Mutating an antibody Fv against rubrerythrin

The target was rubrerythrin from Nitrosopumilus sp.

Target sequence: MSESSPLNNNEYNILKALGIESEFLHDAIETYKRDAQNDNRNDLVQLWDKIKSDKQNHVSMLKDALKQMYKQA

Starting Fv, with its heavy chain (HC) and light chain (LC) each numbered sequentially: VH: QVQLQESGPGLVKPSQTLSLSCTVSGGSYSIHSSLDSWIRQYPGKGLEWIGYIFLLEITNYNPSLKSRITISQHTSENQFSLKLNSVTVADTAVYYCARLTLSDTNRGAFDIWGQGTMVTVSS VL: QSVLTQPPSASGSPGQSVTISCTGTSSDVGRSNSVSWYQHHPGKAPKLIISEVSKRPSGVPDRFSGSKSGNTASLTVSGLQAEDEAEYYCSSVGRNFHWVFGGGTKLTVL

Here is the predicted structure of the unmutated complex.
Amino acid sequence: MSESSPLNNNEYNILKALGIESEFLHDAIETYKRDAQNDNRNDLVQLWDKIKSDKQNHVSMLKDALKQMYKQA
Amino acid sequence: QVQLQESGPGLVKPSQTLSLSCTVSGGSYSIHSSLDSWIRQYPGKGLEWIGYIFLLEITNYNPSLKSRITISQHTSENQFSLKLNSVTVADTAVYYCARLTLSDTNRGAFDIWGQGTMVTVSS
Amino acid sequence: QSVLTQPPSASGSPGQSVTISCTGTSSDVGRSNSVSWYQHHPGKAPKLIISEVSKRPSGVPDRFSGSKSGNTASLTVSGLQAEDEAEYYCSSVGRNFHWVFGGGTKLTVL
Repeated sequence: MSESSPLNNNEYNILKALGIESEFLHDAIETYKRDAQNDNRNDLVQLWDKIKSDKQNHVSMLKDALKQMYKQA
Repeated sequence: QVQLQESGPGLVKPSQTLSLSCTVSGGSYSIHSSLDSWIRQYPGKGLEWIGYIFLLEITNYNPSLKSRITISQHTSENQFSLKLNSVTVADTAVYYCARLTLSDTNRGAFDIWGQGTMVTVSS
Repeated sequence: QSVLTQPPSASGSPGQSVTISCTGTSSDVGRSNSVSWYQHHPGKAPKLIISEVSKRPSGVPDRFSGSKSGNTASLTVSGLQAEDEAEYYCSSVGRNFHWVFGGGTKLTVL
């Protein structure tokens, strides 16, 4: 079998990671918080808030990396 | 089964702005794994990639067109759009919207296309 | 130079095989395995038939196959049928995640 992956996937990997992080932020985390609220689990609500903040930072880091890659063409 | 459909004027005068819309319908369309793309085709030449937009207003444009292009998402209306400024006869083409997928299935391919819309630039 | 080079036409008789070439550079076809092939019948939307050099999407007959060597990708259509008469386009990704396409090959089934 030839190579199992392309030689240079950096652009693809950053875009895919950005999509994965954003999907969790927009489609999942508010539902998880709501379920925790409905079960009176404030500890889990706080957990999801912390995770949300960390993933928002990851999104910012990925966007910045992508901007730098496109500018260095 | 996701479907894409282009809409917009078929005739545009030189120096004007070409504005096209692409409507997404018929199933789940993940903005998190899809690069909303525009591609055009003219007689005697092959296909030309115009650009794409991804979530968070991340855009990437063909360098030959970059100064004239704006691609925008209108997610609440299940649409994305192309504006091409200062058109000339050379911009006469069939314009396609297409999904460029980031998913592991068909990665890096335009796996869904619209039927295309003919745009003529003429006085 | 960002445009991939394909022969303008190809032909074969029913049941035969035809190979269409797609030549780029080390910055596109030679750089990555994101080479795709599209079948286009006039008046219809283009259809993806090969992705990632050699993978067939669901529903594409196994008589379509793809390969790549160096800066040249190839589409082989075996067991030619009348409905295979169409234009075929290759694509690849280049630097800065810019996509490039070939000029197209008109395949005629004789």

All structures and changes in binding described here were predicted by computer, and none was measured at the bench.

The first mutant, HC L35E, was predicted to be severely deleterious relative to the starting design, which remained the reference. The leucine in CDR-H1 had only grazed target L15, and the mutant could not be placed reliably on the target. A carboxylate probably suited this hydrophobic spot poorly, though there were no new contacts to check that against.

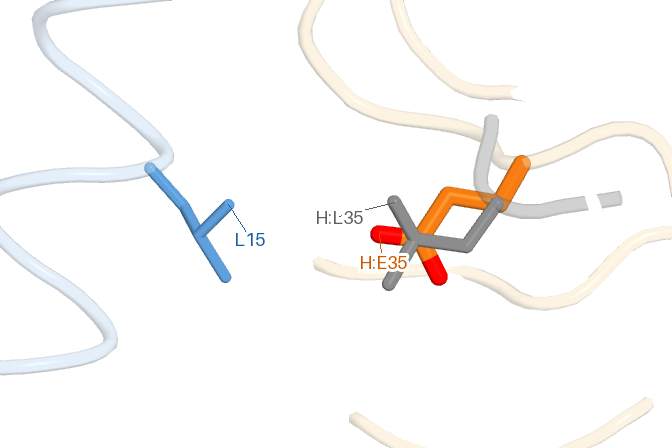
HC L35E beside target L15, with the old side chain in gray, the new one in orange and the target in blue. In every panel, a dashed line is a polar contact in that particular model; the description keeps to bonds found in a majority of the models.

HC D104Y was also expected to hurt. The aspartate in CDR-H3 had formed a salt bridge with target K16, which a neutral tyrosine cannot make. Losing that charge pair was a plausible cause, but this mutant's position on the target was uncertain too.

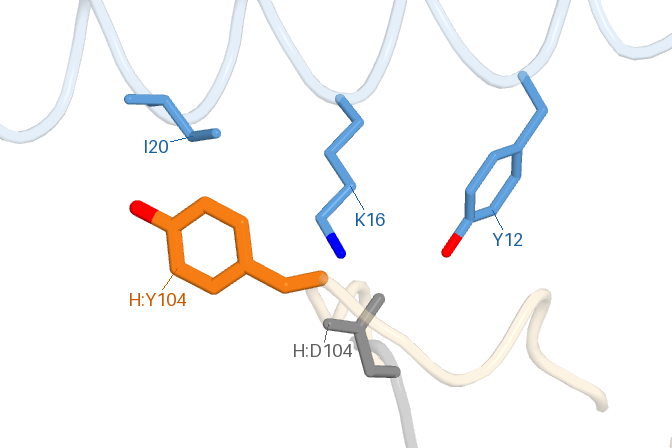
HC D104Y, laid onto the earlier design's pose, near target Y12, K16 and I20.

HC L56Y was predicted to boost binding and became the reference. In CDR-H2, the leucine had rested against target K63 alone. The tyrosine kept that contact, reached L18, S22 and V59, and hydrogen-bonded to S22. HC L55 gave up target L18 and S22, and LC N33 let go of target P6. A long ring with a polar tip seemed to fit this mixed hydrophobic and polar patch well enough to outweigh those losses.

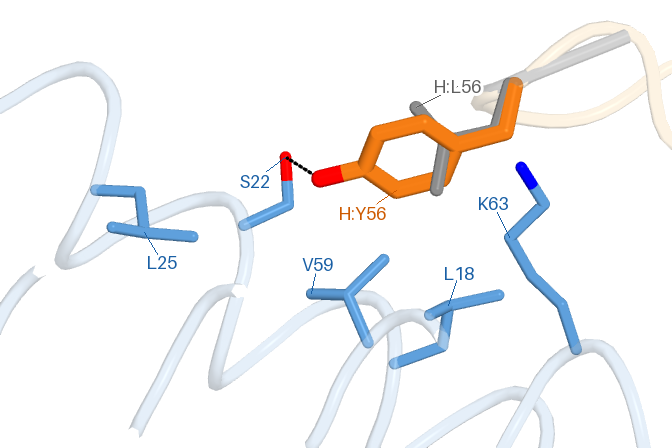
HC L56Y with target L18, S22, L25, V59 and K63.

With HC S33Y, the Fv was more likely to bind, by the model, and this mutation was carried forward as well. The serine in CDR-H1 had made no lasting contact, whereas the tyrosine lay across target K16, G19, I20 and E23 and hydrogen-bonded to E23. Its neighbors also shifted: HC H32 traded target H26 for D27, HC Y52 gained a hydrogen bond to target Y70, and HC Y56 lost its bond to target S22. The gain could therefore have come from the rearrangement as much as from the ring itself.

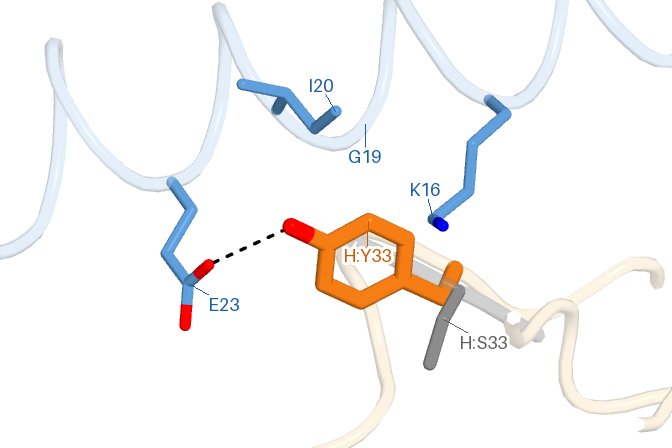
HC S33Y with target K16, G19, I20 and E23.

The double mutant HC H32Y + LC W99R was predicted to be beneficial and took over as the reference. Like the histidine, HC Y32 covered target G19, S22, E23 and D27, and it added H26. It kept the hydrogen bond to D27 but dropped the one to S22, which HC Y56 regained. In CDR-L3, the tryptophan had made no consistent contact, while LC R99 formed a salt bridge with target E11, now also hydrogen-bonded by HC Y52. Both the broader ring and the new charge pair made chemical sense, but their contributions could not be separated.

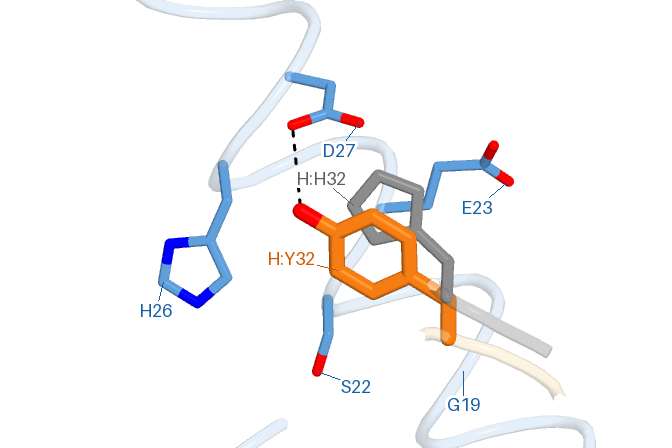
HC H32Y with target G19, S22, E23, H26 and D27.

HC N60Y was predicted to diminish binding and was dropped. Both side chains leaned on target Y70, so the ring found no new partner. Meanwhile HC I58 came away from target K63 and K67, and HC R107 lost its hydrogen bond to target N9. The extra bulk may have unsettled the surrounding interface.

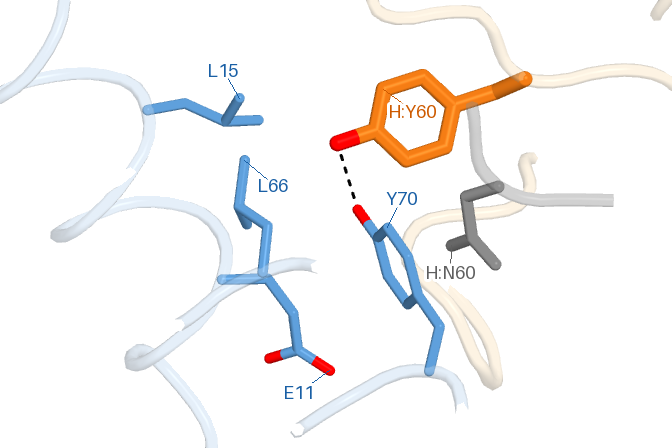
HC N60Y with target E11, L15, L66 and Y70.

LC S27N was predicted to be neutral, leaving the reference unchanged. Serine and asparagine alike only brushed target L7, as one might expect of small polar residues at the rim of the site.

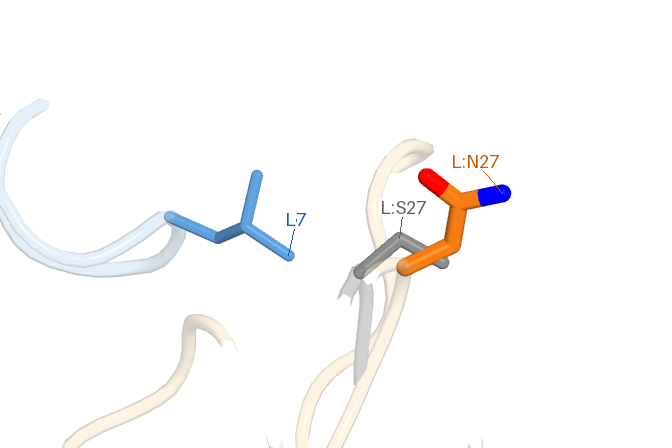
LC S27N next to target L7.

HC S103R + LC H98M was predicted to be tolerated, without a gain that would carry it forward. The arginine lost the serine's backbone hydrogen bond to target Y12 and merely skimmed Y12 and K16. The methionine gave up the histidine's contact with target A73. HC L102 picked up a backbone hydrogen bond to target K16, which may have offset these losses.

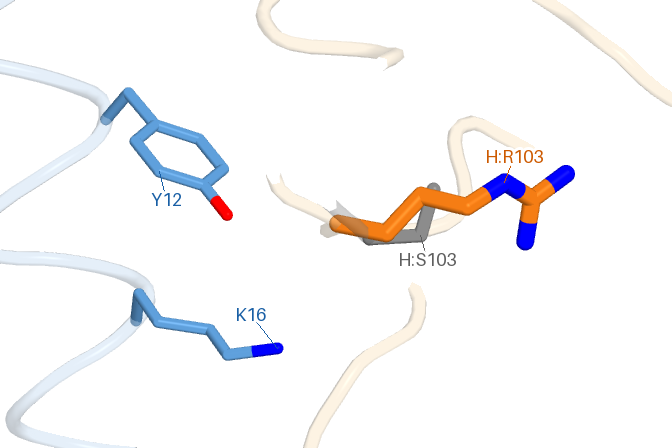
HC S103R with target Y12 and K16.

For HC N60L, the model predicted essentially no change, and the asparagine stayed. Leucine sat against target Y70 in the same way, with no contacts lost elsewhere. Given the tyrosine result, size seemed to matter more here than polarity.

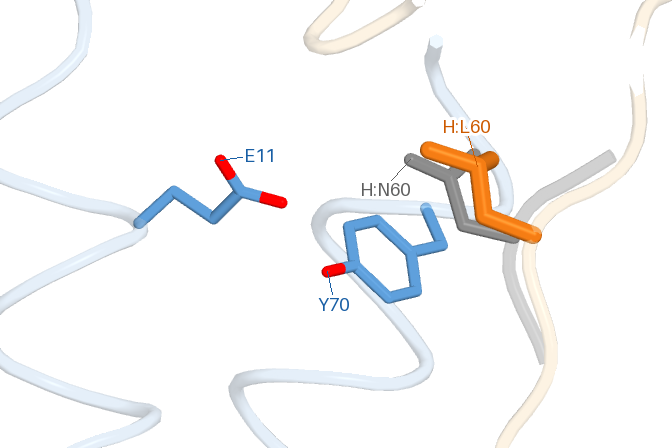
HC N60L with target E11 and Y70.

HC R107Y was expected neither to help nor to hurt, and was not kept. The tyrosine preserved the arginine's packing against target Y12 but lost the hydrogen bond to N9, suggesting that neither that bond nor the positive charge was essential.

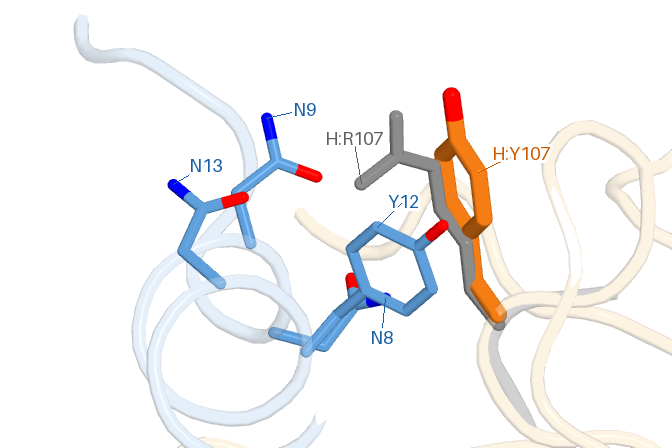
HC R107Y with target N8, N9, Y12 and N13.

HC Y33D left predicted binding about level, so the reference held. The aspartate kept none of the tyrosine's contacts with target K16, G19, I20 and E23, and HC L55, I58 and S103 each lost an interaction too. The contacts did not explain this tolerance. Whatever the tyrosine had contributed earlier, its ring appeared dispensable in this background.

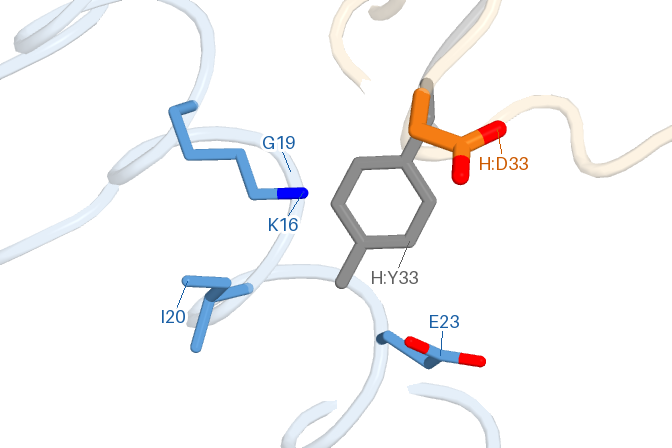
HC Y33D with target K16, G19, I20 and E23.

HC L55Y was predicted to be damaging and was set aside. The leucine had nestled against target L18, whereas the tyrosine lay against S22 and H26. Those residues were already covered by HC Y32 and Y56, so a third ring may have crowded the area while giving up a hydrophobic contact.

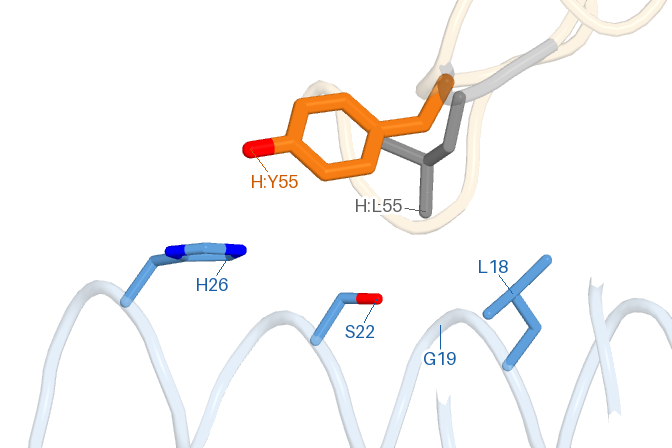
HC L55Y with target L18, G19, S22 and H26.

With HC S103K, the Fv was about as likely to bind as the reference, by the model, and the serine was retained. The backbone hydrogen bond to target Y12 survived, and the lysine side chain found no partner. HC L102 and D104 gained hydrogen bonds to target K16 and Y12, respectively, while LC N33 lost bonds to target N8 and N9, perhaps an even trade.

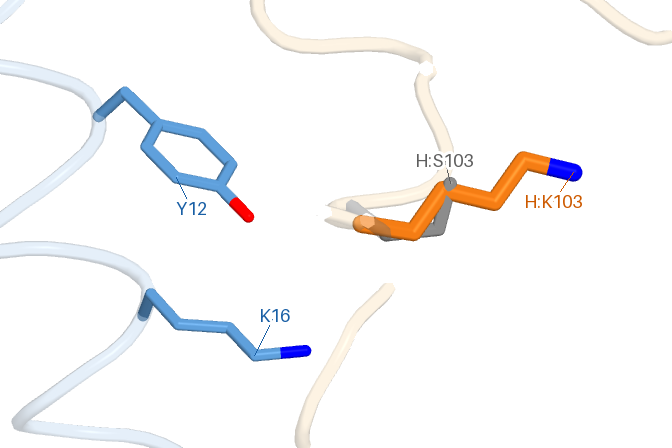
HC S103K with target Y12 and K16.

HC Y33F came out neutral in the prediction and was not adopted. Phenylalanine still covered target K16, G19 and I20 but no longer reached E23. As with the aspartate, the hydroxyl's bond to E23 seemed to count for little.

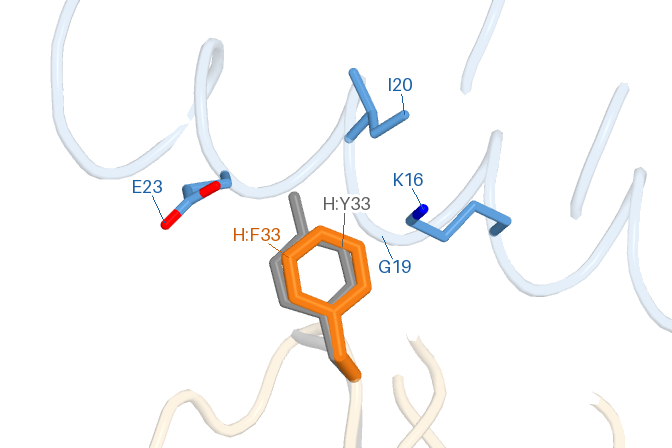
HC Y33F with target K16, G19, I20 and E23.

HC Y56N + LC R31I was predicted to be deleterious, and the reference stood. The asparagine lost all of the tyrosine's packing on target L18, S22, V59 and K63, along with its hydrogen bonds to S22 and H26. In CDR-L1, the isoleucine kept a backbone hydrogen bond to target S5 but lost the arginine's packing and main-chain bond with L7. A new salt bridge from HC E57 to target K63 evidently did not compensate. Removing the ring fitted the earlier gain from HC L56Y, but either mutation could have been responsible.

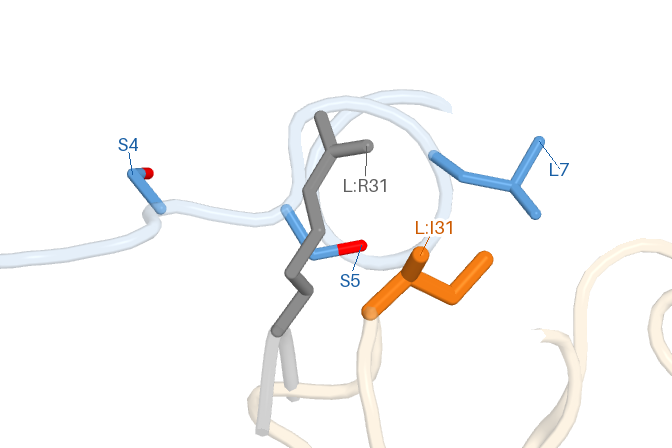
LC R31I with target S4, S5 and L7.

The best design overall was thus HC H32Y + S33Y + L56Y with LC W99R. It had a confidently modelled interface and was predicted to be far more likely to bind than the starting Fv.

Final sequence: VH: QVQLQESGPGLVKPSQTLSLSCTVSGGSYSIYYSLDSWIRQYPGKGLEWIGYIFLYEITNYNPSLKSRITISQHTSENQFSLKLNSVTVADTAVYYCARLTLSDTNRGAFDIWGQGTMVTVSS VL: QSVLTQPPSASGSPGQSVTISCTGTSSDVGRSNSVSWYQHHPGKAPKLIISEVSKRPSGVPDRFSGSKSGNTASLTVSGLQAEDEAEYYCSSVGRNFHRVFGGGTKLTVL

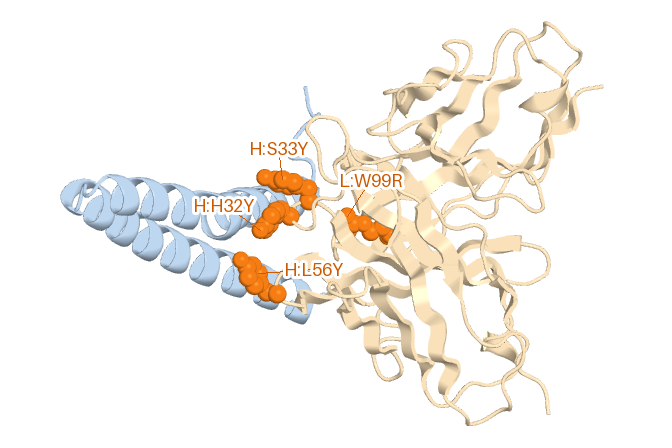
The final complex, with the target in pale blue, the Fv in pale orange and the mutated side chains as orange spheres.

Taken together, the predictions favored hydrophobic cover for target L15 and L18, supplied by HC L35, F54, L55 and L102, and a tyrosine at HC 56 spanning target L18, S22, V59 and K63. They also favored an acid at HC 104 facing target K16. A tyrosine at HC 32 along target G19 to D27 and an arginine at LC 99 opposite target E11 were supported only as a pair. Tyrosine at HC 33 was expected to help over serine, although phenylalanine and aspartate later did about as well. HC 103, HC 107 and LC 27 tolerated the substitutions tried. The changes to avoid, by the model, were above all an acid at HC 35, then tyrosine at HC 55, 60 or 104, and giving up HC Y56 and LC R31 together.